Researcher: The target is a uracil-DNA glycosylase-like domain-containing protein from Noviherbaspirillum sedimenti, with this sequence: MRDPQNAKVFIIGKNQATPFTIEKVGSHERHIDALFNRNGETCDELYHAVRDGKSSRSRPVIETLTTRLAQQGIHEVLETNVICYSTPMSRDLAQEVHAGGTKRGEEIFHTLLKVIQPPILIAHGQSVRTALEQSLGQPLPRLPENPTSDVVSTELHFGNYRPVVMVIPSLAMPQANKWASWRPAHLDSLAEKVARVLDAF

The starting design is an 86-residue helical minibinder: MTSLEKMLRLLLELIRAKASGASRAAVRRVRDKIFEAFGSGDEDARRSLAAAAFALTREAQRDVKEIMEHLGYYDPYDLFFGDLLR

In silico complex, binder last:
């Protein structure tokens, strides 16, 4: 339990791949029954039941980042998405059943930025970089590509709000495997840079 | 201020009151603001509350559920999934 208004860091994915899609849950009624603990099923039980079609393996990778931030004394971390809208996969956003969800999800993300104004944004993955760049209308640095790459960052400008965005390769499985050999060291450097940027304020 | 921003700020205020160990009366005052905004709002206000809770922690989603039950709304499908189906 944390206070999201005090968030210092947003960890940003592309869209929320929640387990509660109609295809996974079987019906909206089952999802609603779980939210209200009807028929003996809780949200946690429903969440575990519908995860079979999703890579639960991404959670441990994301936790290697949040653990490193915590080791730097940074606990005010909110995990969010450029598109705060649930689909099983990012490519599903274009389907007609999800029409308008991209715009609504982007509106939610922009409102989170406006209200919370975290000093640090961490965008992970090429598709996140592309989506965030398009959504914000400001250029972002290219992803680091190899073990010797420095942590890449730039300052964004929203009037008086000037967050530092840092861009890393994907923490989502299986894409996270592409940099597994150098990810631990790069995430160490990332967490240290986050701490330095926060201390400079 | 949009309905989404208003609801997000109220949810954040509620989360903060609970996290800081505020008195039961202080928490209730924040919940009353949400109930008033939700009850007097249009469909966009209701969807904005669901959208804001969906973007936040699991606890915020639980609070939205409790608010809806208190206000007598039986069909939260329209509040949680209305945007997905339109």
């Amino acid at each position: 339990m944390r206070d999201p208004q005090n968030a210092k860091v947003f960890i940003i994915g592309k869209n929320q791949a929640t387990p509660f899609t109609i295809e996974k849950v079987g019906s909206h009624e089952r999802h609603i029954d779980a939210l209200f603990n009807r028929n003996g099923e809780t949200c946690d039980e429903l969440y575990h039941a519908v995860r079979d079609g999703k890579s639960s393996r991404s959670r441990p990778v994301i936790e290697t980042l949040t653990t490193r931030l915590a080791q730097q004394g940074i606990h005010e971390v909110l995990e969010t998405n450029v598109i705060c809208y649930s689909t099983p996969m990012s490519r599903d956003l274009a389907q007609e059943v999800h029409a308008g969800g991209t715009k609504r999800g982007e509106e939610i993300f922009h409102t989170l930025l406006k209200v919370i104004q975290p000093p640090i944004l961490i965008a992970h993955g090429q598709s996140v970089r592309t989506a965030l760049e398009q959504s914000l209308g400001q250029p972002l640095p290219r992803l680091p590509e190899n073990p010797t790459s420095d942590v890449v960052s730039t300052e964004l400008h929203f009037g008086n709000y000037r967050p530092v965005v840092m861009v890393i390769p994907s923490l989502a499985m299986p894409q996270a495997n592409k940099w597994a050999s150098w990810r631990p060291a790069h995430l160490d450097s990332l967490a240290e840079k986050v701490a330095r940027v926060l201390d400079a304020f | 201020m949009t309905s989404l921003e208003k609801m997000l700020r109220l949810l954040l205020e509620l989360i903060r009151a609970k996290a800081s160990g505020a008195s039961r009366a202080a928490v209730r005052r924040v919940r009353d603001k949400i109930f008033e905004a939700f009850g007097s709002g249009d469909e966009d206000a209701r969807r904005s509350l669901a959208a804001a809770a969906f973007a936040l922690t699991r606890e915020a989603q639980r609070d939205v559920k409790e608010i809806m039950e208190h206000l007598g709304y039986y069909d939260p499908y329209d509040l949680f999934f209305g945007d997905l189906l339109r």

Where does it sit?

Modeller: Its first helix lies across the target's Ile108, Thr111, Leu112 and Val115 and reaches Pro4 near the target's N-terminus. Its later helices cover a second patch around the target's Ile32, Leu35 and Phe36. All structures and binding effects here are computed predictions, with no laboratory measurement behind them.

Researcher: What do F54K in helix 3 and L84E in helix 5 do together?

Modeller: This candidate scores below the starting design, which remains the parent sequence. The binder's Phe54 rests against the target's Gln16, and its Leu84 against the target's Tyr85. The charged replacements only graze the target, and the binder shifts. Lost nonpolar contact is a plausible cause, though the two mutations can't be separated.

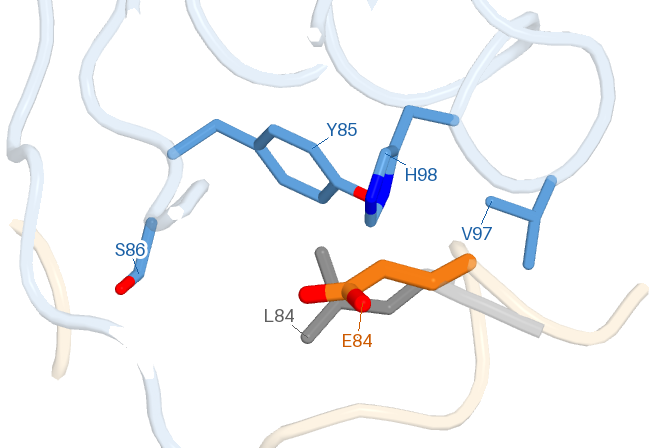
L84E near the target's Tyr85, Ser86 and Val97, with the old side chain in gray, the new one in orange and target residues in blue. Dashes in these pictures mark polar contacts in a single prediction; the text counts only contacts that most of the models share.

Researcher: And I15R, in helix 1?

Modeller: It is predicted to improve binding greatly, and becomes the parent sequence. Arginine keeps isoleucine's contact with the target's Pro4 and adds a hydrogen bond to the backbone of the target's Arg2, which the binder's Ala19 now touches too. These gains apparently outweigh having two positive side chains close together and losing the hydrogen bond from the binder's Arg16 to the target's Asn6.

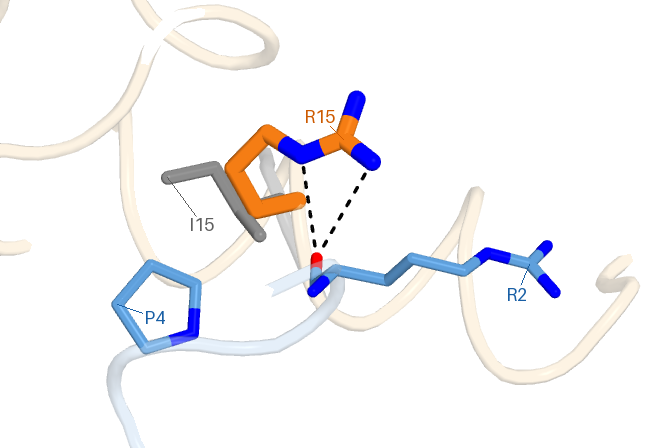
I15R with the target's Arg2 and Pro4.

Researcher: How does L4Q, at the start of that helix, compare?

Modeller: It comes out far behind in the prediction. The binder's Leu4 nestles against the target's Glu107, Ile108 and Thr111, whereas glutamine keeps only Ile108. The binder moves, and contacts as distant as the target's Phe36 are lost. A polar amide seems a poor substitute for a leucine that helps seat the helix.

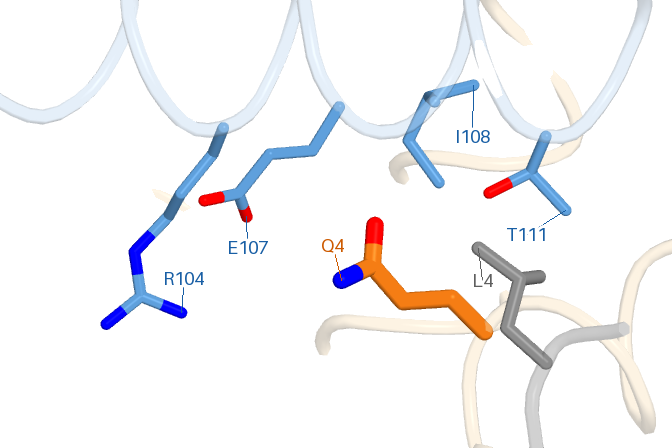
L4Q beside the target's Glu107, Ile108 and Thr111.

Researcher: What about R15W?

Modeller: The candidate scores far below the parent sequence. Tryptophan still meets the target's Pro4, but the hydrogen bond to the target's Arg2 backbone disappears and the binder is displaced. Since isoleucine lacks that bond too, arginine's advantage probably lies in its long, flexible reach to the backbone.

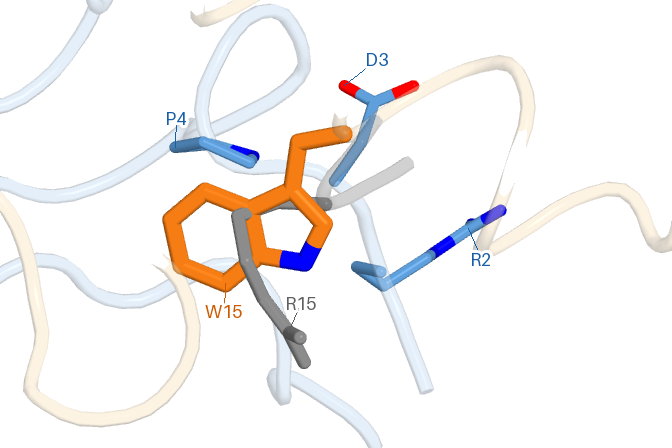
R15W with the target's Arg2, Asp3 and Pro4.

Researcher: Suppose L12Y in helix 1 is paired with D83I in helix 5.

Modeller: The pair is predicted to impair binding severely. In the parent sequence, the binder's Leu12 fits among the target's Pro4, Gln5 and Ile116, and its Asp83 forms a salt bridge with the target's Arg104. The variant can't be placed reliably, so its contacts are unknown. Tyrosine may be too large, isoleucine can't form the salt bridge, and either could matter.

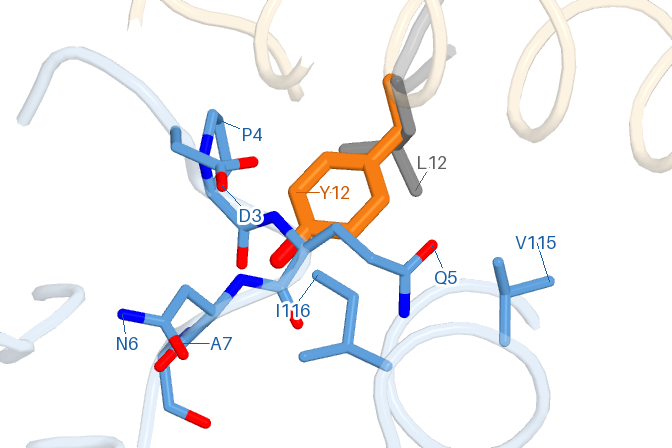
L12Y laid onto the earlier design's pose, among the target's Pro4, Gln5, Val115 and Ile116.

Researcher: What happens with A19I, further along helix 1?

Modeller: It comes out behind in the prediction. Isoleucine touches the target's Arg2 and Asp3 just as alanine does, but the binder shifts, its Arg15 loses the backbone hydrogen bond and its Arg16 loses contact with Asp3. The branched side chain probably denies those neighbours their close approach.

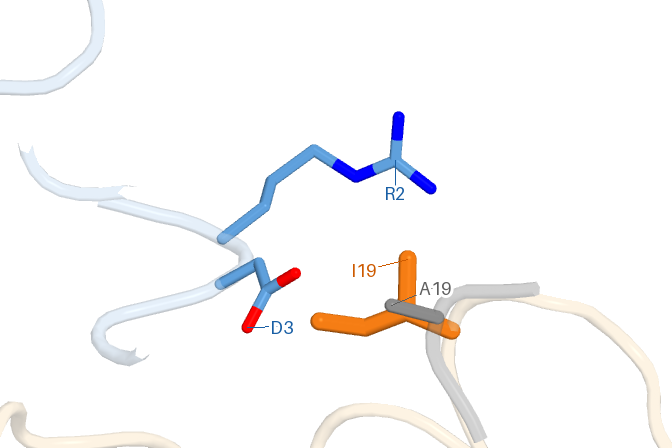
A19I by the target's Arg2 and Asp3, with the old binder laid onto the new pose.

Researcher: And A55H, in helix 3?

Modeller: That scores below the parent sequence. The binder's Ala55 touches the target's Leu112, and histidine extends this to the target's Gln16 and Cys84. However, the binder moves and its Leu4 leaves the target's Glu107. The ring may gain its contacts at the expense of the overall fit.

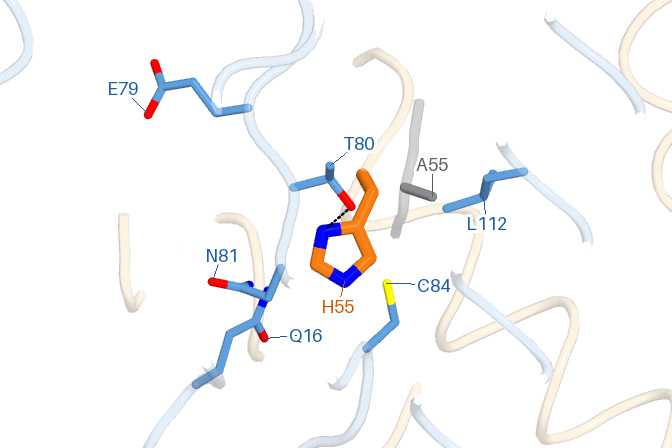
A55H near the target's Gln16, Cys84 and Leu112, with the old binder laid onto the new pose.

Researcher: How do A51Q in helix 3 and Q61F in helix 4 fare?

Modeller: Together they come out ahead in the prediction, and both enter the parent sequence. The binder's Gln51 keeps alanine's contact with the target's Ile108 and adds a hydrogen bond to the target's Arg104. At binder position 61, glutamine only brushes the target's Leu35, while phenylalanine settles against the target's Cys43 and Tyr47. An amide suits an arginine partner and a ring suits a nonpolar patch, so either or both may contribute.

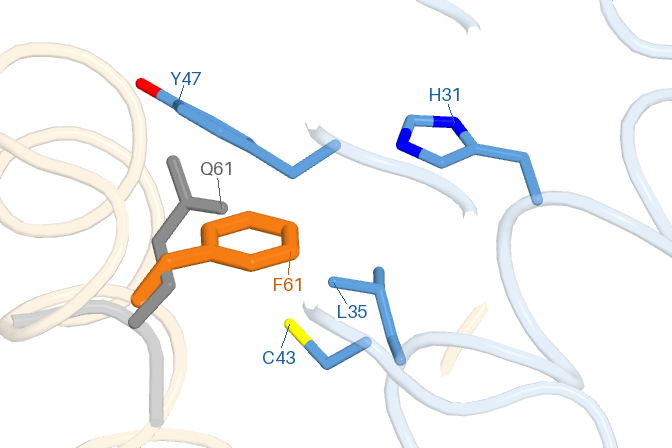
Q61F with the target's His31, Leu35, Cys43 and Tyr47.

Researcher: What does D63R in helix 4 do?

Modeller: The candidate scores far below the parent sequence. Neither side chain makes lasting contact with the target, so direct contacts don't explain this. The binder does shift, and its Arg15 and Ala19 lose their hold on the target's Arg2. Reversing the charge might disturb the binder's own helices.

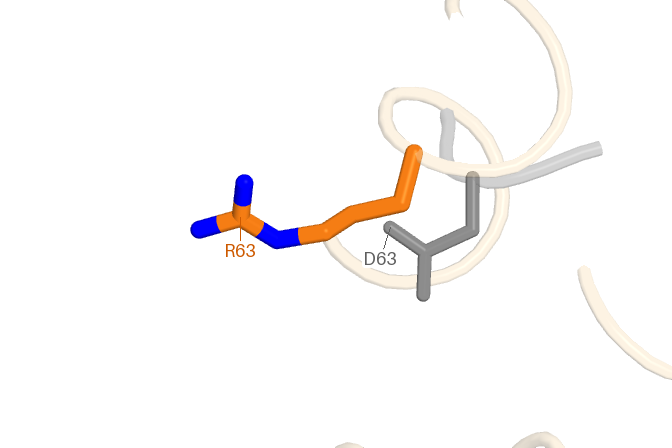
D63R, with no target residue close enough to be drawn.

Researcher: What about A55G with F80Y, in helices 3 and 5?

Modeller: They come out far behind in the prediction. The binder's Ala55, which in this parent sequence touches the target's Cys84, becomes a glycine that hardly reaches the target, and the binder's Gln51 loses its hydrogen bond to the target's Arg104. Binder position 80 has no stable target contact with either ring. Glycine may loosen helix 3, but an effect of the tyrosine can't be excluded.

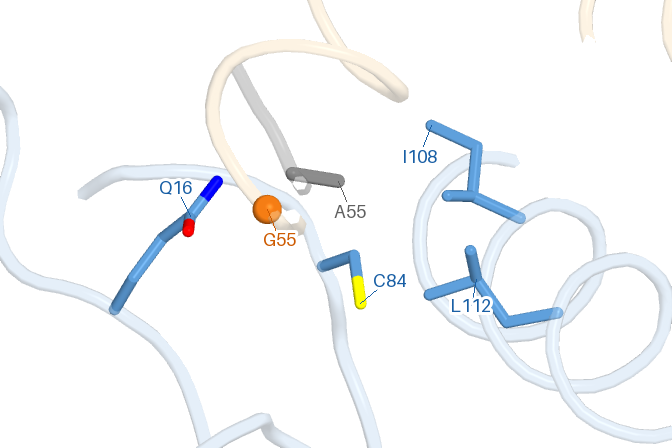
A55G near the target's Gln16, Cys84, Ile108 and Leu112.

Researcher: And D44E in helix 3 with M68R in helix 4?

Modeller: This combination is predicted to impair binding sharply. The binder's Glu44 forms a salt bridge with the target's Arg104, which aspartate scarcely reaches. Meanwhile, the binder's Met68 rests on the target's Phe36, but arginine finds no lasting partner, and the binder adopts a different orientation.

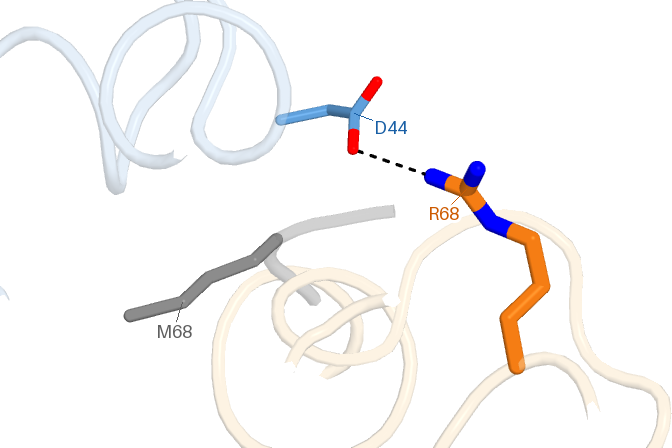
M68R near the target's Asp44, with the old binder laid onto the new pose.

Researcher: What does D44E do alone?

Modeller: It scores about level with the parent sequence and isn't kept. The longer side chain again bridges to the target's Arg104, while the binder's Phe54 loses the target's Ser86. The salt bridge brings no evident net gain, perhaps because water competes for both charges.

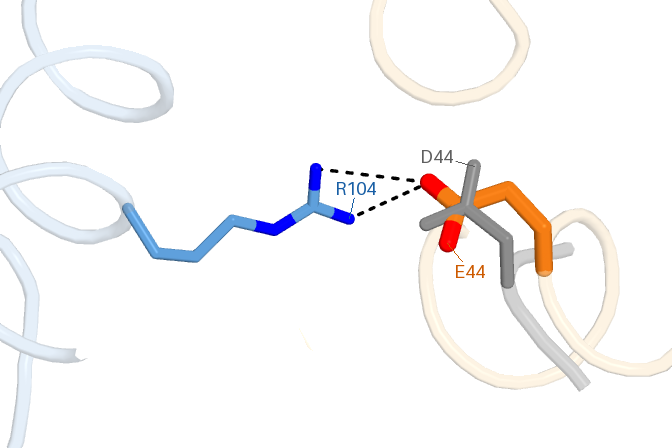
D44E with the target's Arg104.

Researcher: And M68R alone?

Modeller: It scores far below the parent sequence, so this mutation is enough to account for the pair's result. Again the contact with the target's Phe36 vanishes and the binder docks differently. Methionine's flexible, nonpolar side chain likely suits that aromatic surface much better than a charged one.

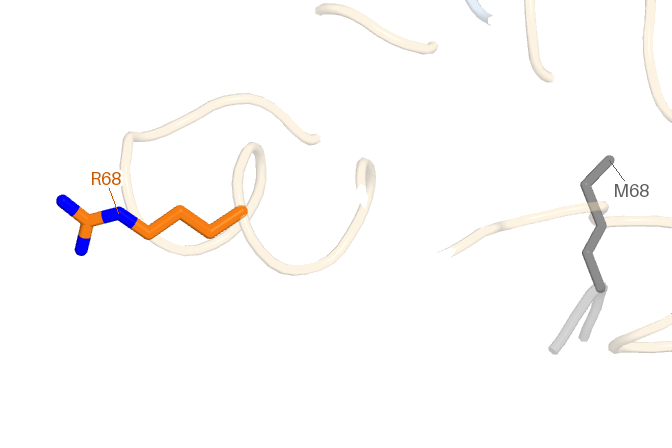
M68R with the old binder laid onto the new pose and no target residue close enough to be drawn.

Researcher: How about D44E with L56V, both in helix 3?

Modeller: This candidate comes out behind in the prediction. The binder's Glu44 makes its salt bridge as before. Its Leu56 spans the target's Pro4 and Leu112, but the shorter valine reaches only Pro4, and the binder's Arg58 and Phe61 lose the target's Tyr47. Since D44E alone changes little, valine is the likely cause.

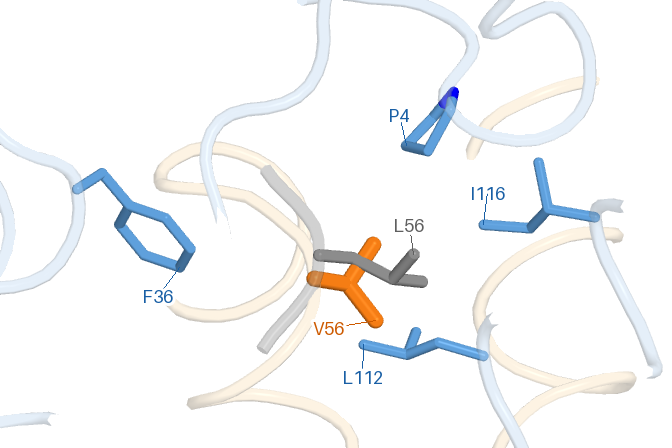
L56V among the target's Pro4, Phe36, Leu112 and Ile116.

Researcher: What is the effect of P76Y in helix 5?

Modeller: Predicted binding is essentially unchanged, and proline stays. Tyrosine keeps the contact with the target's Phe36 and adds the target's Ile32. In helix 4, though, the binder loses its contacts with the target's Tyr47 and the salt bridge from its Arg62 to the target's Asp44. Gains and losses may cancel.

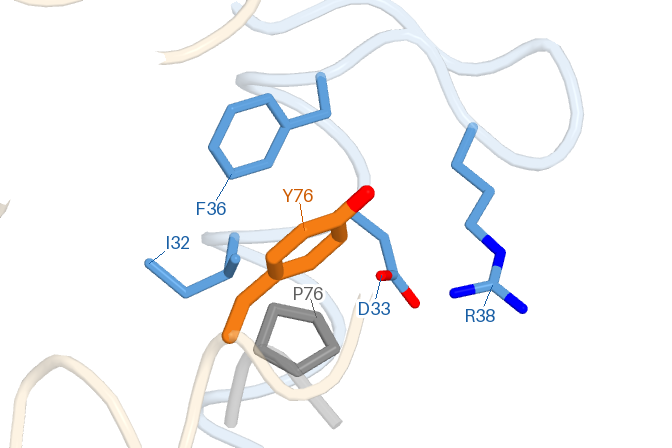
P76Y beside the target's Ile32 and Phe36.

Researcher: And L8M in helix 1 with K65S in helix 4?

Modeller: They come out roughly even in the prediction, and neither is kept. The binder's Met8 covers the target's Thr111, Leu112 and Val115 as leucine does, fitting for a nonpolar residue of similar size. The binder's Lys65 lies along the target's Leu35, Phe36, Asn37 and Cys43. Serine trades that for a hydrogen bond to the Leu35 backbone, which may compensate.

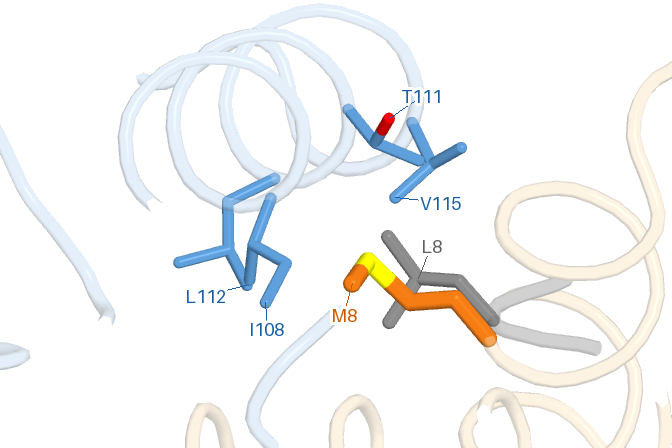
L8M against the target's Thr111, Leu112 and Val115.

Researcher: What about L56F in helix 3 with F61V in helix 4?

Modeller: The pair scores far below the parent sequence, and no trustworthy arrangement of the complex emerges. Phenylalanine may overfill the space the binder's Leu56 occupies between the target's Pro4 and Leu112, while valine may fall short of the target's Cys43 and Tyr47. Their separate effects are unknown.

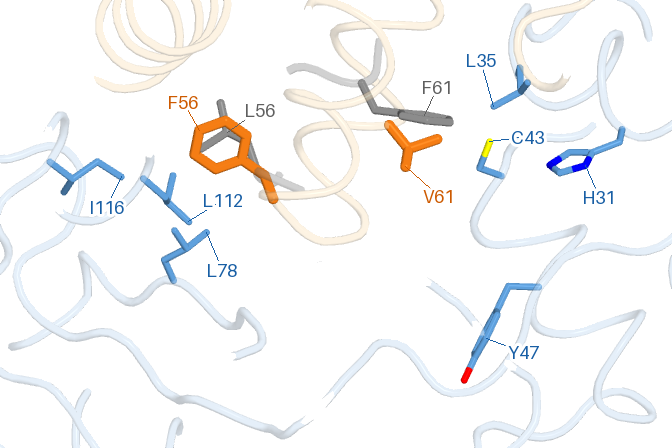
L56F and F61V with the target's Cys43, Tyr47, Leu112 and Ile116.

Researcher: How does L85F, in helix 5, do?

Modeller: It scores about the same as the parent sequence and isn't adopted. The binder's Leu85 touches the target's Val97, whereas phenylalanine lies against the target's Tyr85 and Ser86. The binder's Phe54 gives up Ser86, and its Tyr77 loses a hydrogen bond to the target's His28. This looks like an even exchange of contacts.

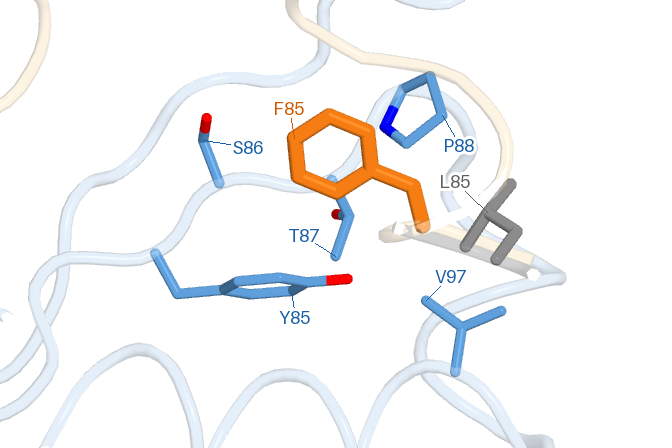
L85F near the target's Tyr85, Ser86 and Val97, with the old binder laid onto the new pose.

Researcher: Which design is best overall?

Modeller: The one carrying I15R, A51Q and Q61F. It scores far above the starting design, and its interface is predicted with confidence. Its sequence is: MTSLEKMLRLLLELRRAKASGASRAAVRRVRDKIFEAFGSGDEDARRSLAQAAFALTREAFRDVKEIMEHLGYYDPYDLFFGDLLR

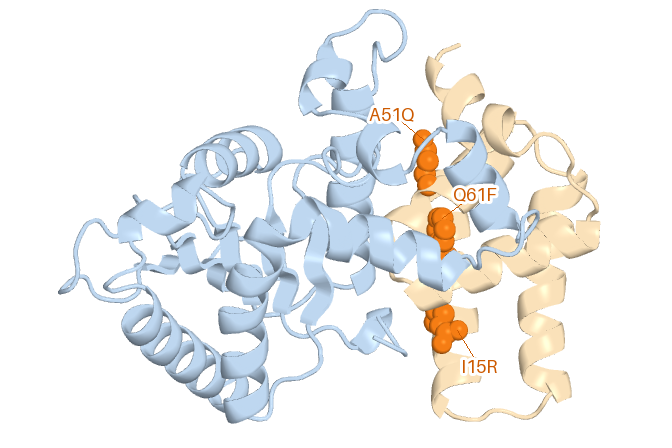
The whole final complex, with the target in pale blue, the binder in pale orange and side chains that differ from the start as orange spheres.

Researcher: So what does this target want from a binder?

Modeller: The predictions favor medium-sized nonpolar side chains along the target surface formed by Pro4, Ile108, Thr111, Leu112 and Val115. Leucines at binder positions 4, 8, 12 and 56 provide them, and methionine appears acceptable at 8. The clearest gain is arginine at binder position 15, reaching the target's Arg2 backbone, and alanine is favored at binder positions 19 and 55, where room seems limited.

On the other patch, they favor the binder's Met68 against the target's Phe36. The binder's Phe61, against the target's Cys43 and Tyr47, is favored jointly with its Gln51, which hydrogen-bonds to the target's Arg104. Binder positions 76 and 85 tolerate aromatic rings without benefiting.

The predictions argue against swapping nonpolar contacts for polar or charged side chains, as at binder positions 4 and 68, against bulk at 19 and 55, and probably against shortening Leu56. They also disfavor arginine in place of the binder's Asp63, although it lies off the interface. An added contact or salt bridge is no guarantee of better predicted binding, particularly when it unsettles the contacts already there.